# Shaping a minibinder for a phage gp6-like connector protein

The target was the phage gp6-like head-tail connector protein, from bacteria.

Target sequence: MALLDDVKRRLGVFYSDPQKDNDIQSMIDGATAYFKGAGWDISTPDPLALEAVVLYCKMAQSTDPAQLVNHPVLISFITQGRASNVEIQPDNTD

Starting binder: SSEAEDIADILLPALRYKVYLKEKVIRKKKKLKKKKKKIKELDKIVDEAEDVFDKALDDYVDFVKDPSNEEKEKEILKKKDRLKELFEKALSI

Predicted starting complex, target first:
């Protein structure tokens, strides 16, 4: 999965550093496992998956990992992801 | 049932506006081809939309760290409204 560069940009990391890259990849792996445990397999890239991983990583840097359980925004992203990757398609509200 | 649930109801529409905006810009840039000034305007709109949504995510993280901060929902709502404005601006170009 090629999320690392995208997540790095979203976390404000614009430089190359193997230790930082490993730390961020570890958080991405944690997010992937968390979502998979909740019934959402994010192995297929889509915009919702990227945003969910970014949010997870921001929370993991800032809070106790035990506080990640049952967060309504994460649950909402998971619910949308489980429903289908097509559920975040543009609607025609122009 | 909490302010966090209310914030989830704000952040999902905000994300949809960002996604819709980015898709519209991709399609518009293909039609614009060599109109560099309009393309730069669209790129600026996308850049701001990305920044605004990231800040809305940061607001939510701040709320999780300090749930007593009741102003965070209002801050996130302002950012959702800004994303709607940016989407409409991109449509007009």
């Amino acid at each position: 999965m090629a999320l690392l560069d995208d997540v790095k940009r979203r976390l404000g990391v614009f430089y190359s550093d193997p230790q930082k890259d490993n730390d961020i990849q570890s958080m991405i792996d944690g997010a992937t496992a968390y979502f998979k445990g909740a019934g959402w397999d994010i192995s297929t890239p889509d915009p919702l998956a990227l945003e969910a991983v970014v949010l997870y990583c921001k929370m993991a840097q800032s809070t106790d990992p035990a506080q990640l359980v049952n967060h309504p925004v994460l649950i909402s992203f998971i619910t949308q992801g489980r429903a289908s990757n097509v559920e975040i398609q543009p609607d025609n509200t122009d | 049932s909490s302010e966090a649930e209310d914030i989830a109801d704000i952040l999902l529409p905000a994300l949809r506006y960002k996604v819709y905006l980015k898709e519209k810009v991709i399609r518009k840039k293909k039609k614009l081809k060599k109109k560099k000034k309009k393309i730069k305007e669209l790129d600026k709109i996308v850049d701001e939309a990305e920044d605004v949504f990231d800040k809305a995510l940061d607001d939510y993280v701040d709320f999780v760290k300090d749930p007593s901060n009741e102003e965070k929902e209002k801050e996130i709502l302002k950012k959702k409204d800004r994303l709607k404005e940016l989407f409409e601006k991109a449509l007009s170009i």

All structures and outcomes were computed rather than measured, with each effect judged by comparing predicted interfaces.

## The centre of the interface

The first variant made the binder swaps K18→L and L57→Y, and its predicted affinity was higher than the starting design's. On helix 1, K18 had formed a salt bridge with target E51 but sat near the positive target R10. Leucine packed against target E51 without that repulsion. On helix 2, Y57 kept the contacts with target L55 and K58 and also reached target M59. The pose shifted, and either swap could have helped. This variant became the reference, the design on which further swaps were made and judged.

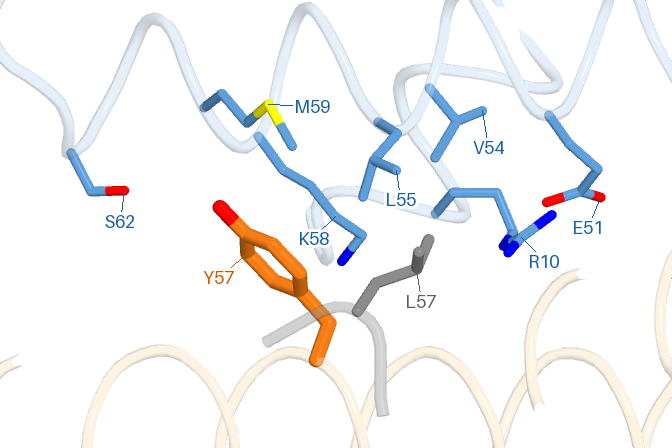
L57→Y near target L55, K58 and M59, with the old side chain gray, the new one orange and target residues blue. Dashes in these pictures mark polar contacts in a single prediction; the text follows the consensus of the predictions, so the two can differ.

With L12→F and Y17→M, predicted affinity was essentially unchanged, so the reference stayed. F12 lay against target V73 and S76 just as leucine had, and position 17 made no lasting target contact in either form.

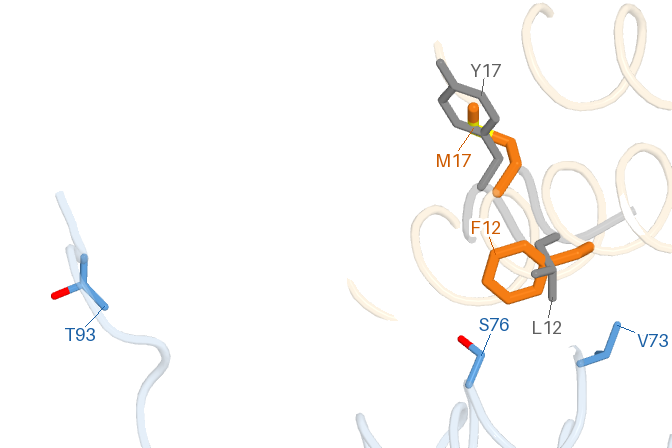
L12→F and Y17→M, with target V73 and S76.

Combining A8→S, L12→F and V19→L was predicted to impair binding. A8 had rested on target P72, whereas the more polar serine only grazed target V73. F12 kept target V73 but lost target S76, and L19 retained valine's contacts with target L48 and E51. Looser packing along helix 1 may explain why this variant was set aside.

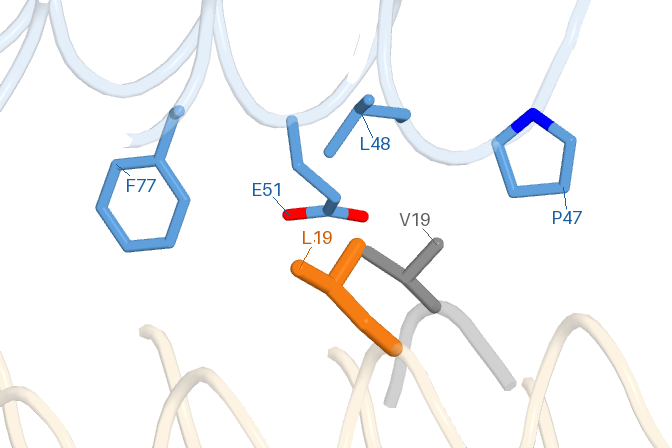
V19→L beside target P47, L48 and E51.

Predicted affinity was lower with L18→V, F53→Y and E88→P. The shorter V18 scarcely reached target E51, position 53 left target L55, and binder Y57 lost target M59. Position 88 had no steady partner on the target, though proline could have disturbed helix 3.

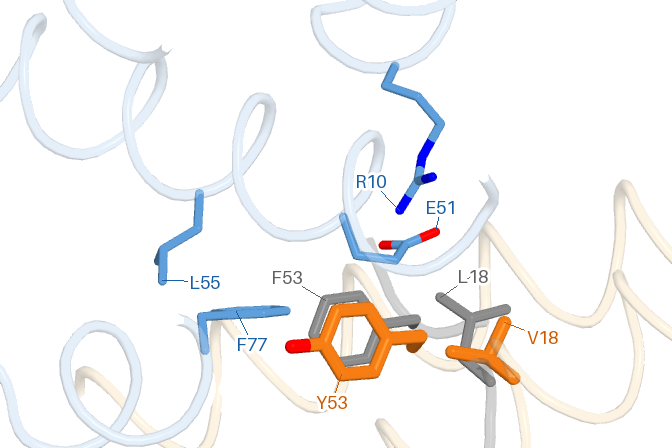
F53→Y and L18→V, with target R10, E51 and L55.

## The charged patch and its nonpolar neighbours

A variant carrying V19→L, K24→N and D54→W was predicted to impair binding severely, and could not be placed reliably on the target. Binder D54 had formed salt bridges with target R10 and K58, which a bulky, neutral tryptophan cannot do. That loss was a plausible cause, although the other swaps were not ruled out.

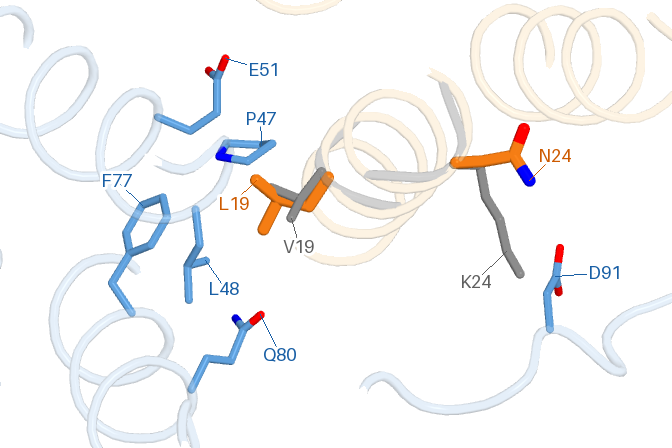
V19→L and K24→N laid onto the reference pose, with target L48, E51 and D91.

K22→W with R27→G gave much lower predicted affinity and an uncertain pose. Binder K22, although close to target R10, had packed on target P47 and paired with target E51. Tryptophan removed the charge needed for that pairing. R27 had no stable target contact, but glycine may have loosened helix 1.

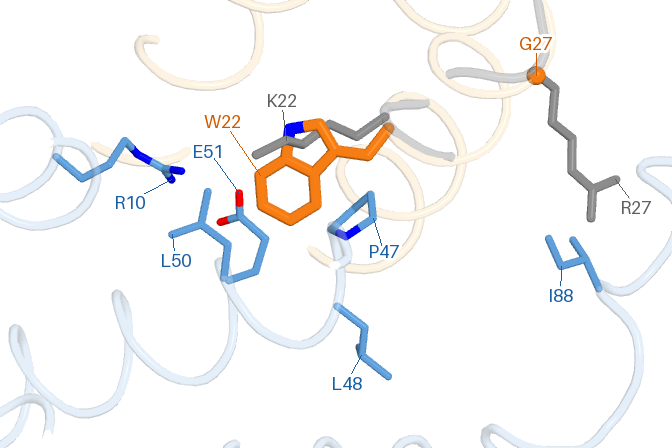
K22→W and R27→G laid onto the reference pose, with target R10, P47 and E51.

Together, L11→E, K84→H and F87→H were predicted to impair binding greatly, leaving no dependable pose. L11 had only brushed target V73, and the two helix 3 residues made no steady contact, so the interface explained little. Replacing two hydrophobic side chains might have weakened the binder's own fold.

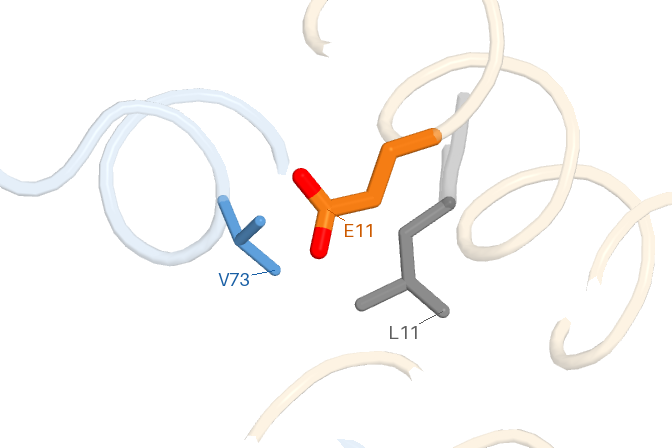
L11→E laid onto the reference pose beside target V73.

For R27→L and Y57→Q, predicted affinity was far lower, and no clear pose emerged. Y57 had spanned target L55, K58 and M59, while R27 had no regular partner. The smaller, polar glutamine probably could not replace the ring's broad packing surface.

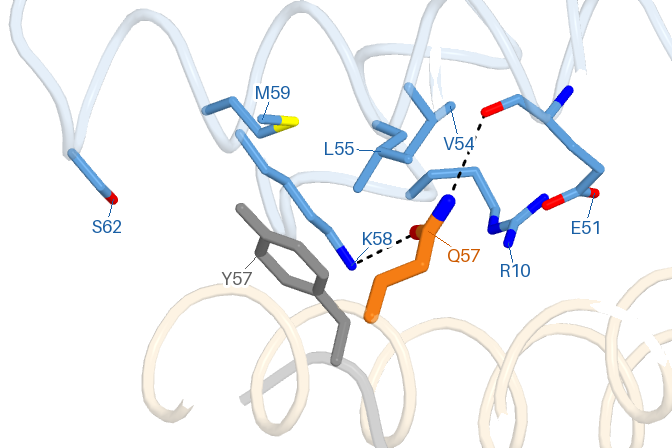
Y57→Q among target L55, K58 and M59.

The pair K22→F and E50→Y was also predicted to impair binding sharply, with no trustworthy placement. Binder K22 had bridged to target E51, and binder E50, on helix 2, to target R9 and R10. Neutral rings could preserve none of these salt bridges.

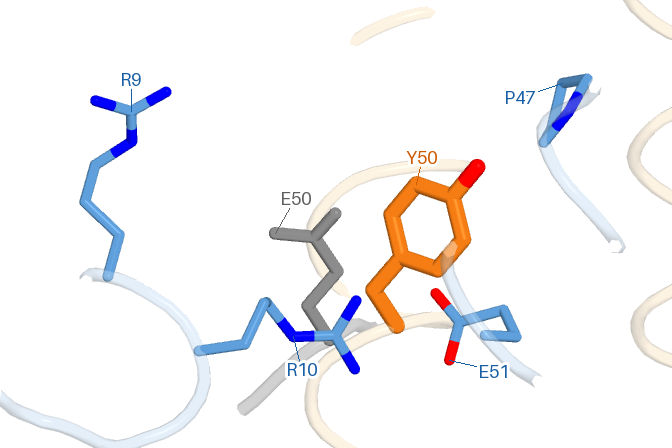
E50→Y near target R9, R10 and E51.

L15→A and Y20→R were predicted to improve binding, and both entered the reference. Alanine still packed on target F77, and position 20 remained without a steady contact. Elsewhere, binder Y60 gained a hydrogen bond to target H71, while binder L12 lost target S76. A smaller residue at 15 may have let the helices settle differently, but neither swap was tested alone.

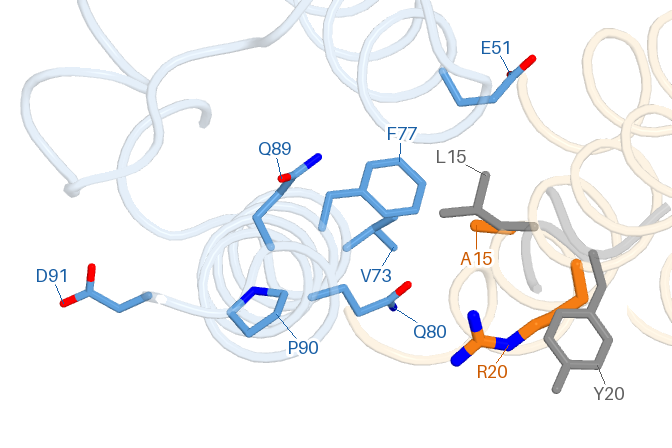
L15→A and Y20→R, with target E51, F77 and Q80.

Against this new reference, L18→Q, E50→Y and K84→R had far lower predicted affinity and no reliable pose. The variant put a polar side chain where L18 had packed on target E51, and again removed the acid facing target R9 and R10. K84 had held no steady target contact.

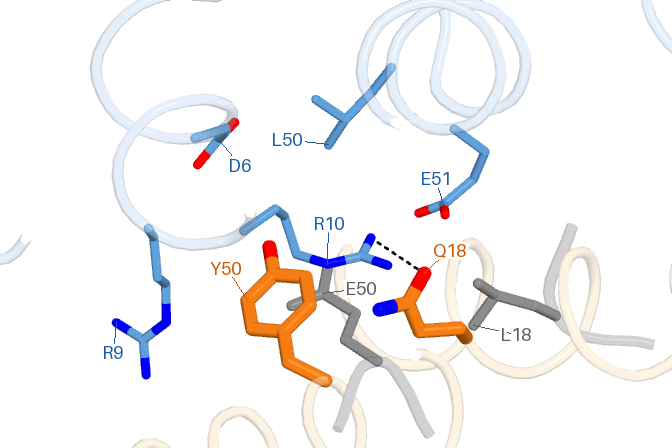
E50→Y and L18→Q, with target R9, R10 and E51.

The swaps V19→Y, E50→Y and Y57→F were predicted to impair binding heavily, and the pose was unresolved. Tyrosine may have crowded the place V19 had occupied against target L48, E51 and F77. Because binder E50 was also replaced, the variant said little about the value of the Y57 hydroxyl.

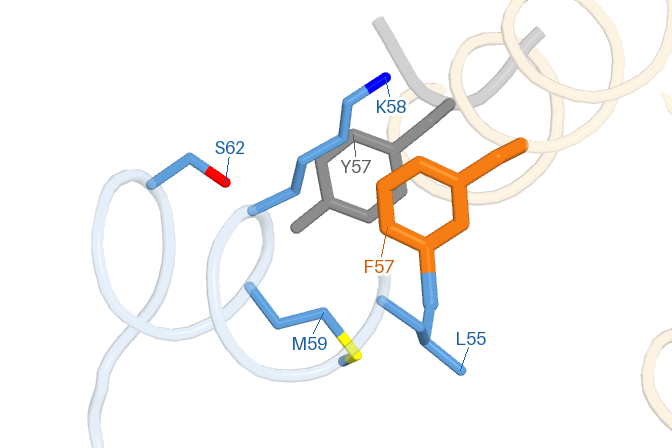
Y57→F beside target L55, K58 and M59.

Predicted affinity fell steeply with L18→P and D54→N, which yielded no convincing pose. Proline probably distorted helix 1 where it met target E51, and asparagine lacked the charge that had paired D54 with target R10 and K58. Either could have been enough.

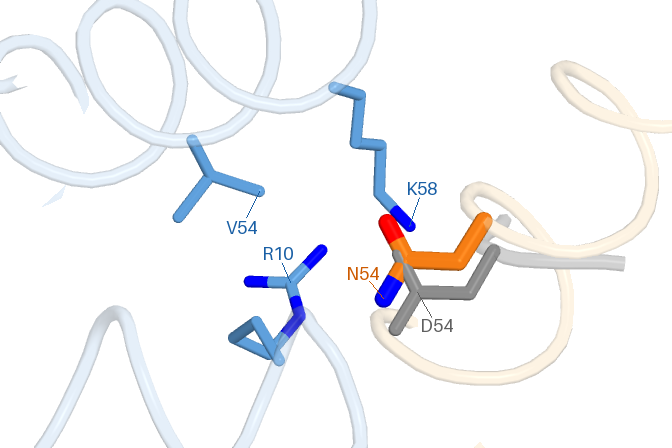
D54→N laid onto the reference pose, with target R10, V54 and K58.

E50→Q and D59→E likewise gave much lower predicted affinity, with the binder's placement in doubt. D59 had no steady target contact, and its replacement kept the charge. Glutamine kept roughly the shape of E50 but could not form salt bridges with target R9 and R10. This was the clearest suggestion that the charge at 50 mattered.

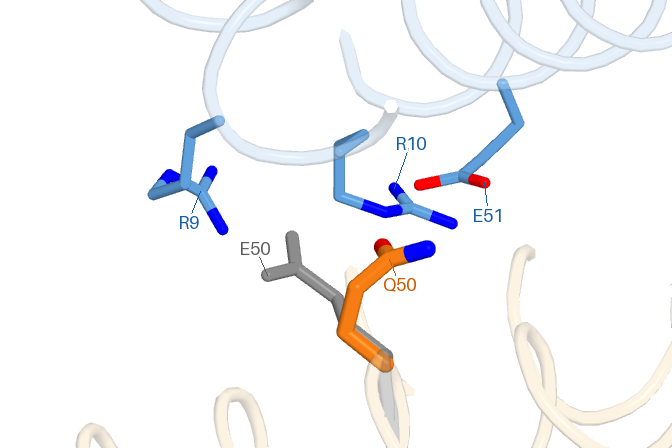
E50→Q laid onto the reference pose, with target R9, R10 and E51.

## The rim of the interface

R16→Y and K22→I were predicted to impair binding strongly. Position 16 lost its light touch on target S76. I22 packed on target P47, L48 and E51, but the salt bridge to the last was gone. Nearby contacts rearranged, with binder A15 leaving target F77 and binder V19 reaching target Q80. The new packing apparently did not make up for these losses.

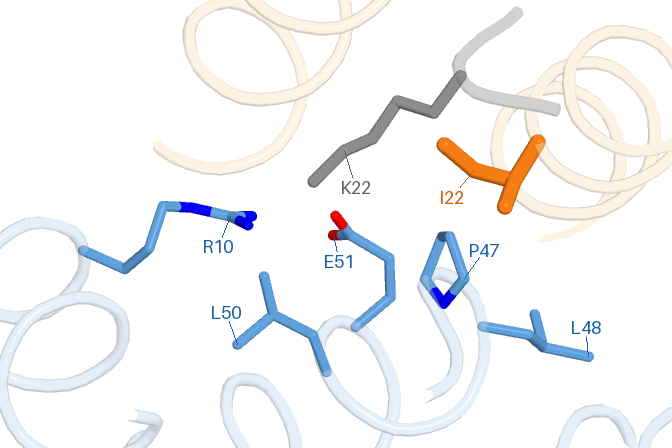
K22→I among target P47, L48 and E51.

With E23→K, F53→I and D81→N, predicted affinity was higher, and the variant became the reference. The swapped residues' own contacts did not explain this: K23 touched target P47 less than glutamate had, I53 only skimmed target R10 and E51, and position 81 had no steady partner. However, the pose shifted. Binder A4 and E5 met target P72, and binder A8 met target V73, while binder K22 and I26 left target P47. The gain may have come from this reseating of helix 1.

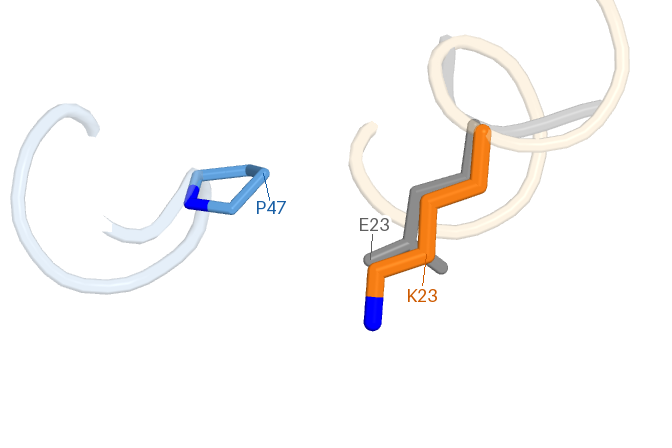
E23→K near target P47, with the old binder laid onto the new pose.

Adding I53→W and K65→Y lowered predicted affinity. The large W53 packed on target V73, and position 65 exchanged a faint contact with target S62 for one with target D64. The pose moved again, and binder A4, E5 and A8 lost the contacts they had just gained, consistent with that end of helix 1 being useful.

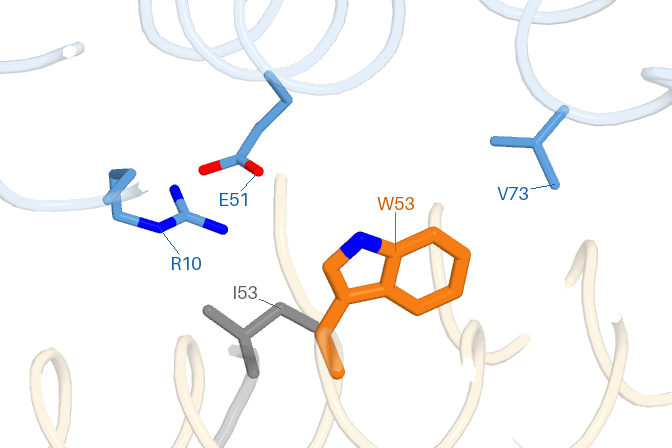
I53→W with target R10, E51 and V73.

L11→I, V19→L and Y60→I left predicted affinity about level, and the reference was kept. Position 11 moved from target V73 to F77, position 60 moved from target M59 and V73 to L55, and L19 stayed on target P47 and L48. Binder A8 lost target P72, and binder K22 lost its bridge to target E51, so neither contact appeared indispensable here.

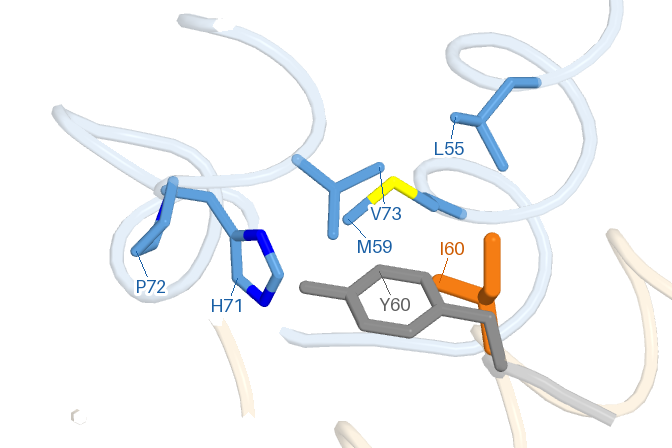
Y60→I near target L55, M59 and V73.

## The interface as a whole

The best design carried L15→A, K18→L, Y20→R, E23→K, F53→I, L57→Y and D81→N. Its predicted affinity was far higher than the starting design's, and its interface was modelled with confidence.

Final binder: SSEAEDIADILLPAARYLVRLKKKVIRKKKKLKKKKKKIKELDKIVDEAEDVIDKAYDDYVDFVKDPSNEEKEKEILKKKNRLKELFEKALSI

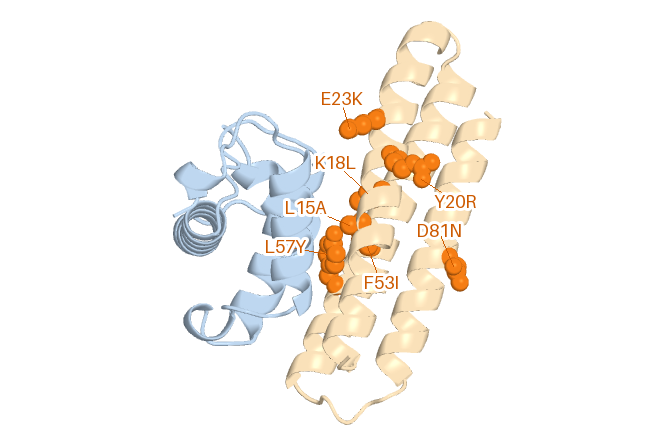
The final complex, with the target pale blue, the binder pale orange and side chains that differ from the start as orange spheres.

Every variant combined swaps, so preferences at single positions remained inferences. The predictions favored acids on helix 2 facing the target's basic residues: binder E50 against target R9 and R10, and binder D54 and the untested D58 near target R10 and K58. They also favored keeping binder K22 opposite target E51. Every variant that neutralized position 22, 50 or 54 fared far worse.

For packing, they favored a broad ring at binder 57 over target V54, L55 and K58, leucine at 18, and compact nonpolar residues at 15 and 19. Binder A4, A8, L11 and L12 covered the target's P72, V73 and F77, while binder Y60, V61 and V64 covered the surface around target M59 and H71. Binder positions 11, 12, 19 and 60 tolerated some hydrophobic exchanges. The predictions argued against trading the charged anchors for bulk, putting polar residues at packing positions, placing tyrosine or tryptophan at 53, and introducing proline or glycine into the helices.